Nanobody variants against an Indibacter alkaliphilus S9 peptidase

The target is Peptidase S9, prolyl oligopeptidase active site region, from Indibacter alkaliphilus.

Target sequence: MDKLYTLSDPQIAPDGKSILVVVAKPDTLTNKFKSSIHQVDIATQSSQQLTFDRVSVSSPKWSPSGTQMAFIAADAEKKSQIFVLTMAGGEAKQITNSPTGVLVFSWRPDGKMIAFSQFDEVANKKK

Starting nanobody, numbered sequentially along the chain: EVQLVESGGGLVQAGGSLRLSCVASGINLENRLNAWYRQPPGNERDWVATIVGDLTYTADSVKGRFTVSRDNAKNTLYLQMNSLEPEDTATYYCWDWLFKIWGQGTLVTVSS

Predicted starting complex, target first:
């Protein structure tokens, strides 16, 4: 029962009242881990799952206001992209279209922009 | 069988210190989201502190006085309580979020 799940990437909300965590569990059909992002309320111990129907998700980050969450997940071509989800509800929306995949990102402090880096396309050192 | 067993509670004078322990069996506490809560007599259960990975968070009412920690080799969660006040009198519980498991609690009584 306890042997299947792992937790990672804890992210405290800006208001200090909840934590985002990545929960990974093995998928016995594929012999790989599937992950999802959950919000856990510190005071009540209640929680909800925020991402569904994805092979893997990672790197959750709260927007500065706490009203949105950004995370990394694969697109249809299996490239890592940034998705943004509104905490009040709705589906996550893909906001990047990196041809090589997103590496890391951060919210701008005003919550209106996200800066990110991506993998190099070809080892071309002329720059 | 999964269990959390708290210990270390007792009677202590105001200004004193105690360290509570929560020993887990049937689960591994490494990289888990674990917390301490307390229930004062006749009152609701209050959050005290949370540990997840290497990060810790504490309630404002005990900030600077209480510290949560974990020893993965001993599969044990700790709560170090310093500068105890009579208002800290409560039954203290440890909690595992993933399995929704409470321990049975350990009573701390702080006399003035």
């Amino acid at each position: 029962m306890d042997k299947l799940y792992t937790l990672s990437d804890p992210q405290i909300a800006p208001d200090g009242k909840s934590i985002l965590v990545v929960v990974a569990k093995p998928d016995t059909l594929t012999n790989k881990f599937k992950s999802s992002i959950h919000q856990v309320d510190i005071a009540t111990q209640s929680s909800q799952q925020l991402t569904f129907d994805r092979v893997s998700v990672s790197s959750p980050k709260w927007s500065p206001s706490g009203t949105q969450m950004a995370f990394i997940a694969a697109d249809a071509e299996k490239k890592s992209q940034i998705f943004v989800l509104t905490m009040a509800g709705g589906e996550a929306k893909q906001i990047t279209n990196s041809p090589t995949g997103v590496l890391v990102f951060s919210w701008r402090p005003d919550g209106k922009m996200i800066a990110f880096s991506q993998f190099d396309e070809v080892a071309n050192k002329k720059k | 069988e999964v269990q959390l067993v708290e210990s270390g509670g007792g009677l202590v004078q105001a200004g004193g210190s105690l360290r509570l322990s929560c020993v887990a069996s049937g689960i591994n506490l490494e990289n888990r989201l674990n917390a301490w809560y307390r229930q004062p007599p006749g009152n609701e259960r209050d959050w005290v502190a949370t540990i997840v990975g290497d990060l810790t968070y504490t309630a404002d009412s005990v900030k600077g006085r209480f510290t949560v920690s974990r020893d993965n080799a001993k599969n044990t969660l700790y709560l170090q309580m310093n500068s105890l006040e009579p208002e800290d009198t409560a039954t203290y519980y440890c909690w595992d979020w993933l399995f929704k498991i409470w321990g049975q609690g350990t009573l701390v009584t702080v006399s003035s």

All structures and outcomes here are computed predictions, untested by experiment.

The first variant is R32I+F99G. In the starting binder, Phe99 of CDR3 rests against the target's Asp2, and Arg32 of CDR1 grazes the same residue. With R32I+F99G, the binder is predicted to hold the target much less firmly. It cannot be placed reliably, so its new contacts are unknown. Losing a positive charge near the aspartate could contribute, as could a loop made floppier by glycine.

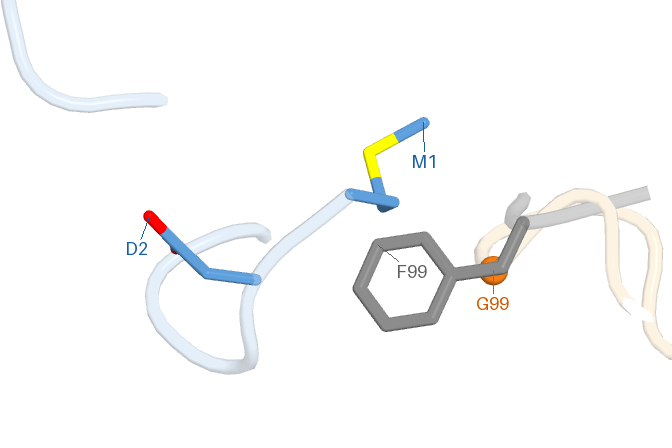
F99G beside target Met1 and Asp2, with the old side chain in gray, the new residue in orange and target residues in blue. Each close-up shows one of several predicted models, with close polar atoms joined by dashes; the text counts only contacts that most of the models share.

L33Y+L98P also builds on the starting binder, where Leu33 touches target Val40 and Leu98 lies against target Tyr5 and Leu7. With this pair, the modelled complex seems more tightly bound, and it becomes the best design so far. Tyr33 reaches target Ile19 and Val21 as well as Val40, while Pro98 makes no consistent contact. The binder's Trp95 gains target Val40, its Lys100 hydrogen-bonds to target Ser47, and its Phe99 leaves Asp2. The ring may cover these hydrophobic strand residues more fully, and proline may stiffen CDR3.

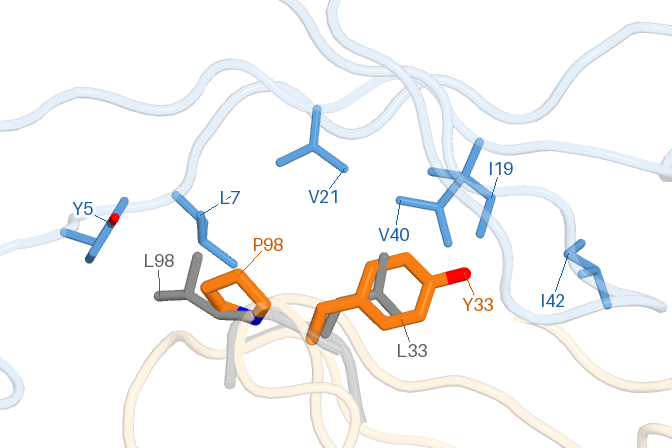
L33Y+L98P with target Tyr5, Leu7, Ile19, Val21 and Val40.

Y33V+V52T replaces that tyrosine together with Val52 of CDR2, which sits against target Pro10. The pair is expected to weaken the complex greatly and is not kept. No dependable binding arrangement emerges. Valine is probably too short to span the patch under Tyr33, and threonine brings a hydroxyl to a nonpolar contact.

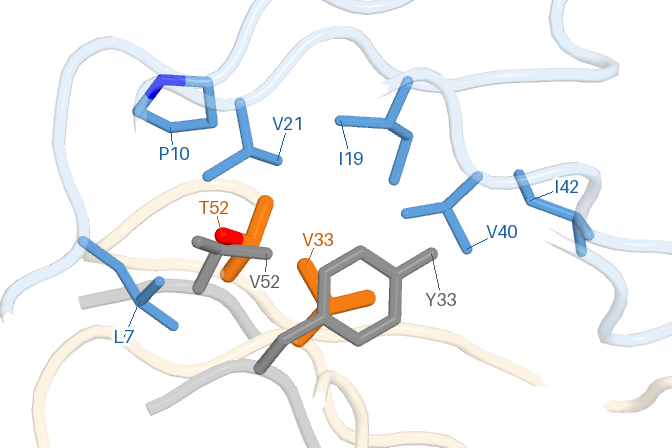
Y33V+V52T with target Pro10, Ile19, Val21 and Val40.

L29V+N31H+R32H+W97Y changes CDR1 and CDR3. The binder's Leu29 has no lasting contact, while Asn31 and Arg32 brush target Leu7. Its Trp97 lies against target Leu7, Val23, His38, Val40 and Ser47, hydrogen-bonding to the serine. Carrying these replacements, the binder is improved in predicted binding over the best design so far, and all four are kept.

His31 rests on target Thr6 and forms a backbone-to-backbone hydrogen bond with Leu7. His32 skims target Tyr5 and Leu7, and Val29 stays uninvolved. Tyr97 retains target Leu7, Val40 and Ser47 and hydrogen-bonds to His38. In CDR2, Thr50 gains target Ile19, Val52 gains target Leu7, and Tyr57 trades target Ile19 for a hydrogen bond to the backbone of Pro10. Pairing with the target's strand may anchor CDR1, and the smaller ring at 97 may let the binder settle differently, but the contributions cannot be separated.

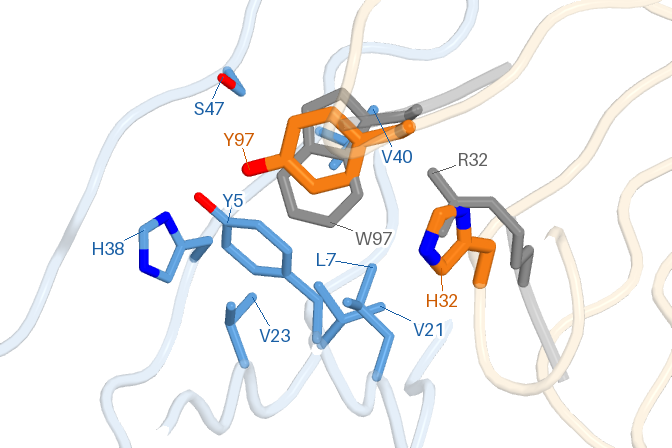
W97Y+R32H with target Tyr5, Leu7, His38, Val40 and Ser47.

H31F+V52Y alters the binder's His31, which meets target Thr6 and Leu7, and its Val52, which touches target Leu7 and Pro10. According to the structural model, the pair sharply decreases binding, so it is dropped. The binder's placement is uncertain. One possible cause is that a tyrosine ring does not fit the space valine occupies.

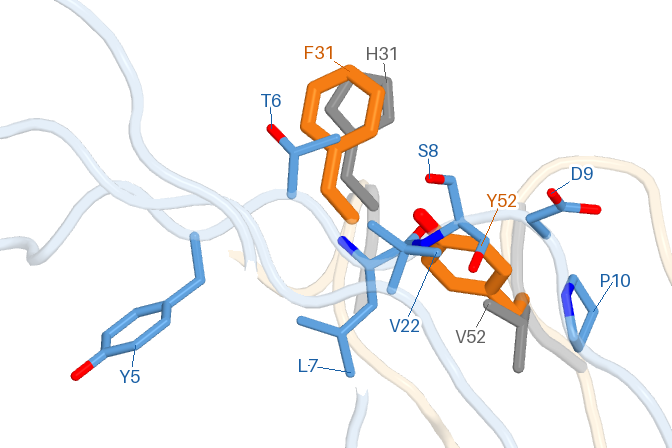
H31F+V52Y laid onto the earlier design's pose, with target Thr6, Leu7, Ser8, Asp9 and Pro10.

T56L+F99S replaces the binder's Thr56, which has no regular partner on the target, and Phe99, now lying against target Tyr5. With T56L+F99S, the binder is predicted to hold the target more firmly, and both replacements carry forward. Ser99 touches target Asp2, while Leu56 remains out of steady contact. Its neighbors shift: Leu55 gains target Ile12, and Tyr57 gains target Ile42 and moves its hydrogen bond from the backbone of Pro10 to that of Gly16. Tyr33 loses target Val21, and Val52 loses target Leu7. A small polar residue may suit the aspartate, and Leu56 may help indirectly by reseating CDR2.

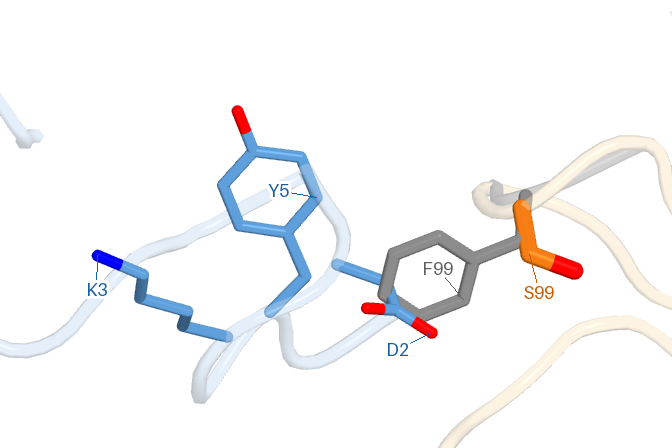
F99S with target Asp2, Lys3 and Tyr5.

T50R+Y57R puts two arginines in CDR2. Thr50 only brushes target Ile19, whereas Tyr57 contacts target Ile12 and Ile42 and bonds to Gly16. With these replacements, the modelled complex seems far more loosely bound, and the variant is set aside. No trustworthy contacts can be read from it, but long, charged side chains are probably costly to bury among isoleucines.

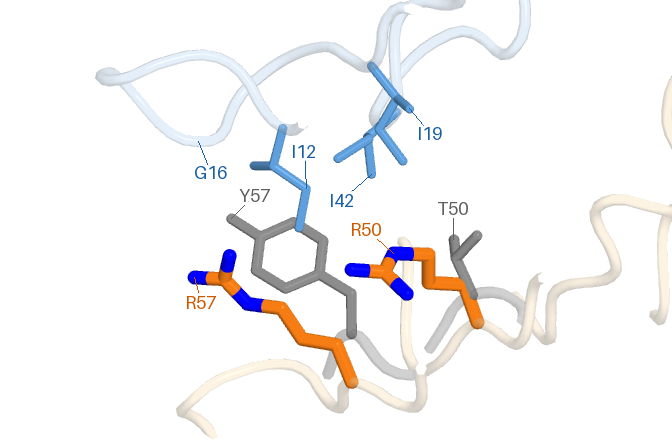
T50R+Y57R with target Ile12, Gly16, Ile19 and Ile42.

V52F+Y97L changes the binder's Val52, on target Pro10, and Tyr97, which lies against target Leu7, Val40 and Ser47 and now hydrogen-bonds to both His38 and Ser47. This variant is expected to weaken the complex severely and is discarded. The binder finds no clear position. Leucine offers neither a flat ring nor side-chain hydrogen bonds, and phenylalanine may crowd the target's proline.

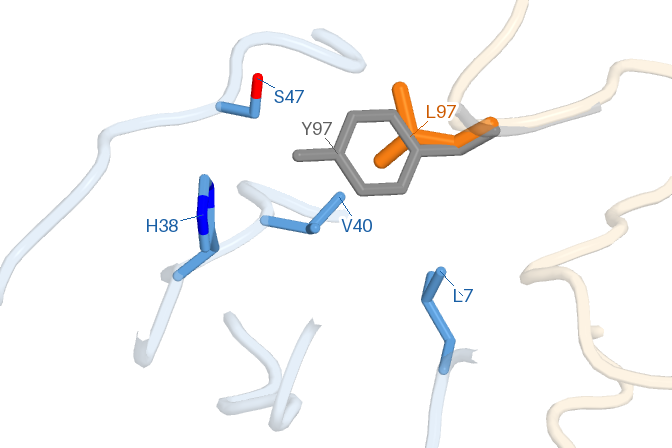
Y97L laid onto the earlier design's pose, with target Leu7, His38, Val40 and Ser47.

V52I+Y97E revisits the same two binder residues, the valine on target Pro10 and the tyrosine beside target Leu7 and Val40. Carrying this pair, the binder is heavily impaired in predicted binding relative to the best design so far, which stands. Its position is again unresolved. Glutamate would bring a charge to a partly hydrophobic surface, although the extra carbon of isoleucine could also matter.

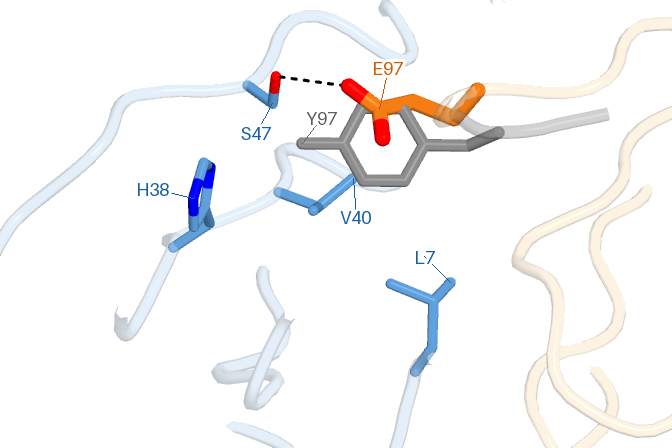
Y97E with target Leu7, His38, Val40 and Ser47.

L55E+Y57N replaces the binder's Leu55, which covers target Pro10 and Ile12, and Tyr57, which meets target Ile12, Gly16 and Ile42. According to the structural model, the pair greatly decreases binding and is not kept. The interface cannot be described reliably, but a charged residue and a short polar one are likely poor partners for these hydrophobic loop residues.

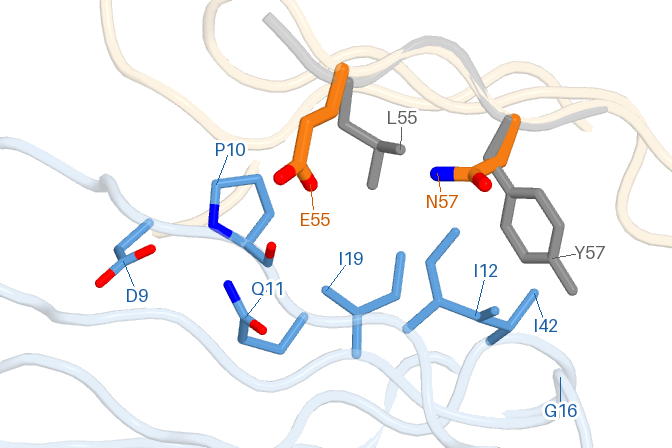
L55E+Y57N laid onto the earlier design's pose, with target Pro10, Ile12, Gly16 and Ile42.

H31D+Y33L+T50L+K100H spans all three CDRs. His31 meets target Thr6 and Leu7, Tyr33 covers target Ile19 and Val40, and Thr50 and Lys100 lightly touch target Ile19 and Ser47, respectively. With this set, the binder is predicted to hold the target about as firmly, and the best design so far is unchanged.

Asp31 preserves both interactions of the histidine, which makes sense for a hydrogen bond formed by the backbone. Leu33 keeps only target Ile19, Leu50 reaches target Ile42, and His100 grazes target Gln45 and Ser47. Val52 regains target Leu7, while Trp95 loses target Val40, Pro98 loses target Asp2, and Tyr97 loses its bond to target His38. The added hydrophobic contacts may offset the losses.

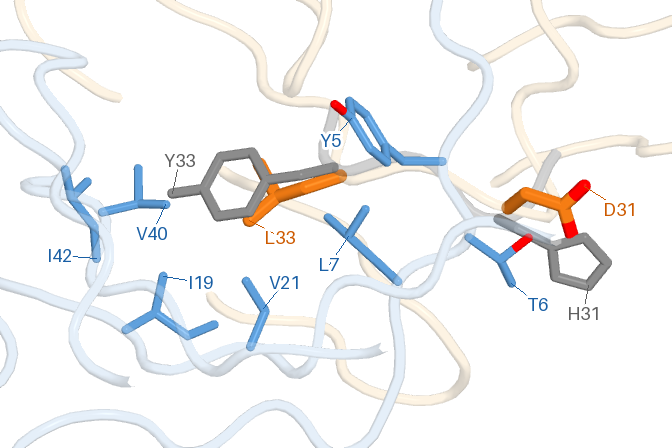
H31D+Y33L with target Thr6, Leu7, Ile19 and Val40.

Y33W+Y97F exchanges two binder tyrosines for other aromatics. Tyr33 lies on target Ile19 and Val40, and Tyr97 hydrogen-bonds to target His38 and Ser47. With this pair, the modelled complex seems much more loosely bound, and the variant is dropped. Trp33 adds target Val21 and Ile42, while Phe97 keeps its packing but neither hydrogen bond. His32 gains a bond to the backbone of target Tyr5, but the binder's Leu55, Trp95 and Pro98 lose target Ile12, Val40 and Asp2, respectively. The missing hydroxyl at 97 may be costly, and tryptophan may displace its neighbors.

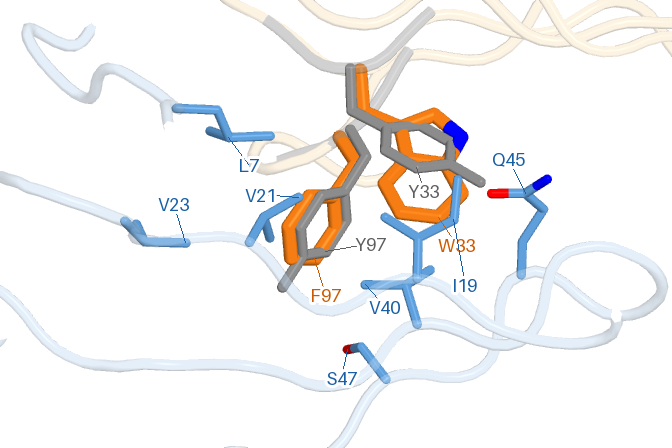
Y33W+Y97F with target Leu7, Ile19, Val21, Val40 and Ser47.

Y33I+V52I puts isoleucine in place of the binder's Tyr33, on target Ile19 and Val40, and Val52, on target Pro10. The pair is expected to weaken the complex substantially and is set aside. Both positions keep their partners, and Ile52 adds target Ile19. However, His31 loses target Thr6 and its backbone bond to Leu7, and Leu55 leaves target Pro10. The new side-chain shapes may shift the binder enough to pull CDR1 off the target's strand.

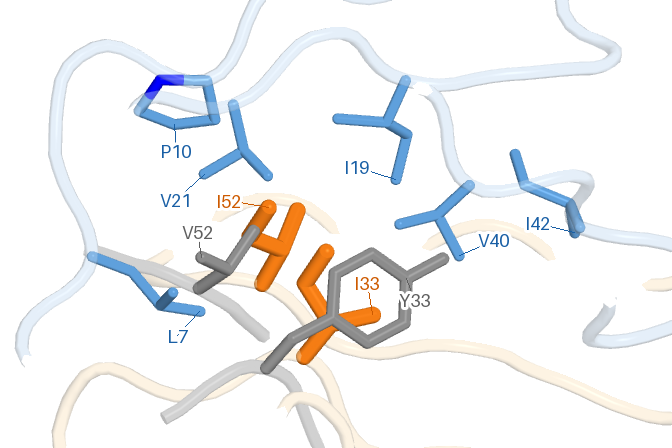
Y33I+V52I with target Leu7, Pro10, Ile19 and Val40.

I27L+Y33M+L55Y+Y57N alters CDR1 and CDR2. Ile27 has no lasting contact, Tyr33 covers target Ile19 and Val40, Leu55 touches target Pro10 and Ile12, and Tyr57 meets target Ile12, Gly16 and Ile42. Carrying these replacements, the binder is greatly impaired in predicted binding against the best design so far, and none is kept. Leu27 stays uninvolved, Met33 retains both partners, and Tyr55 adds target Ile19, but Asn57 no longer engages the target. That loss is the likeliest cause, and a ring at 55 apparently cannot make up for it.

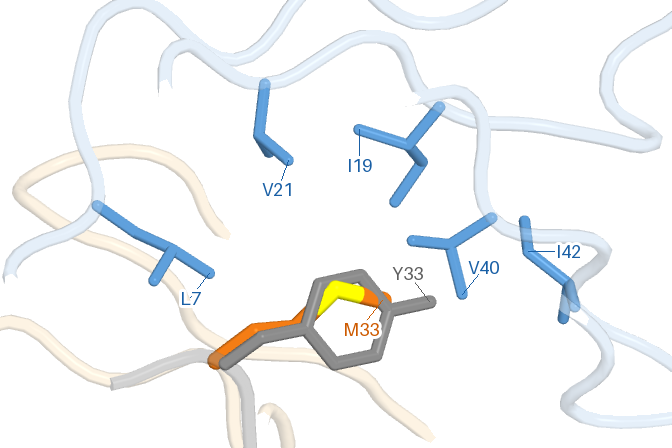
Y33M with target Ile19, Val21, Val40 and Ile42.

I27K+Y57N changes the binder's Ile27, outside the interface, and Tyr57, against target Ile12, Gly16 and Ile42. According to the structural model, the pair steeply decreases binding, so it is discarded. The binder has no well-defined placement. Since position 27 has no regular target partner, losing the tyrosine is the more plausible explanation, in line with the other Y57N variants.

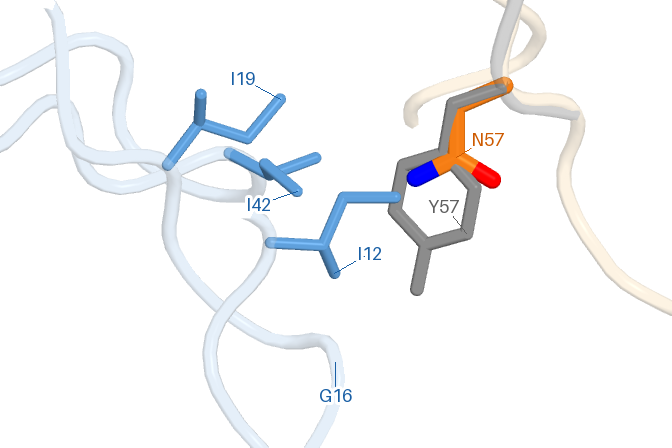
Y57N laid onto the earlier design's pose, with target Ile12, Gly16, Ile19 and Ile42.

Y57A+P98L replaces the same tyrosine and the binder's Pro98, which now rests against target Asp2, Tyr5 and Leu7. With Y57A+P98L, the binder is predicted to hold the target far less firmly, and the variant is not kept. Its contacts are uncertain. Alanine probably cannot bridge the target's isoleucines, and leucine may loosen CDR3, although the starting binder accommodates it.

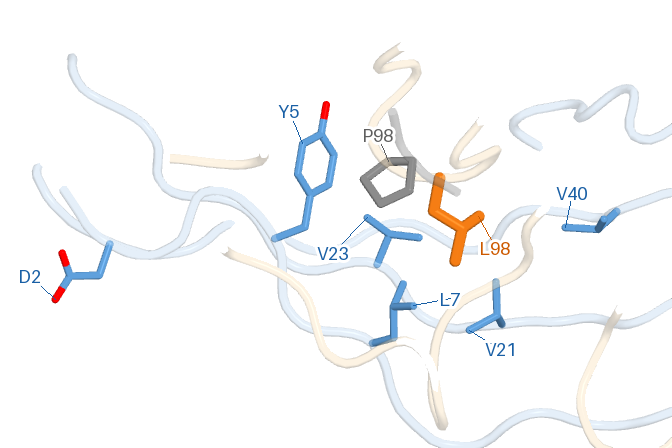
P98L with target Asp2, Tyr5 and Leu7.

The best design overall carries L29V+N31H+R32H+L33Y+T56L+W97Y+L98P+F99S. It is predicted to bind far better than the starting nanobody, with a confidently modelled interface.

Final sequence: EVQLVESGGGLVQAGGSLRLSCVASGINVEHHYNAWYRQPPGNERDWVATIVGDLLYTADSVKGRFTVSRDNAKNTLYLQMNSLEPEDTATYYCWDYPSKIWGQGTLVTVSS

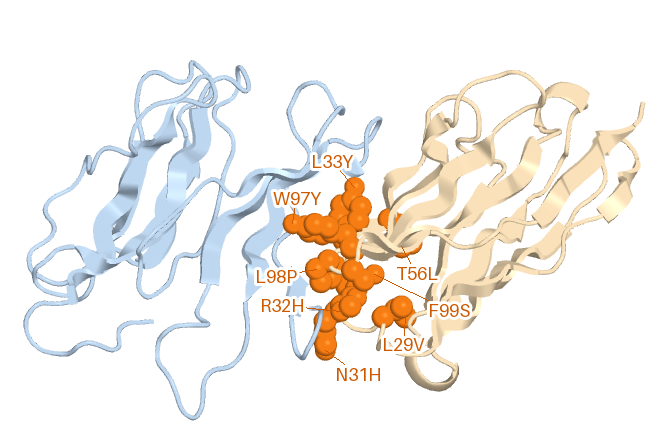
The whole final complex, with the target in pale blue, the binder in pale orange and side chains that differ from the start as orange spheres.

Against this target, the predictions favor three binder tyrosines: Tyr33 over target Ile19 and Val40, Tyr57 on target Ile12 and Ile42 with a hydrogen bond to Gly16, and Tyr97 on target Leu7 and Val40 with hydrogen bonds to His38 and Ser47. Around them, they favor a compact Val52 and a hydrophobic Leu55 at target Pro10, a backbone at 31 that pairs with target Leu7, and Pro98 and a small Ser99 near target Asp2. The framework's Tyr37, Trp47 and Trp102, with Trp95 of CDR3, cover target Val40, Ile42 and Gln45 and are never varied.

Because replacements always come in groups, what to avoid is an inference. The predictions disfavor charges on the hydrophobic surface at binder positions 50, 55, 57 and 97, larger or polar residues at 52, removing the ring at 57, and giving up hydrogen bonding at 97. At 33, only leucine, accompanied by other replacements, matches tyrosine in predicted binding.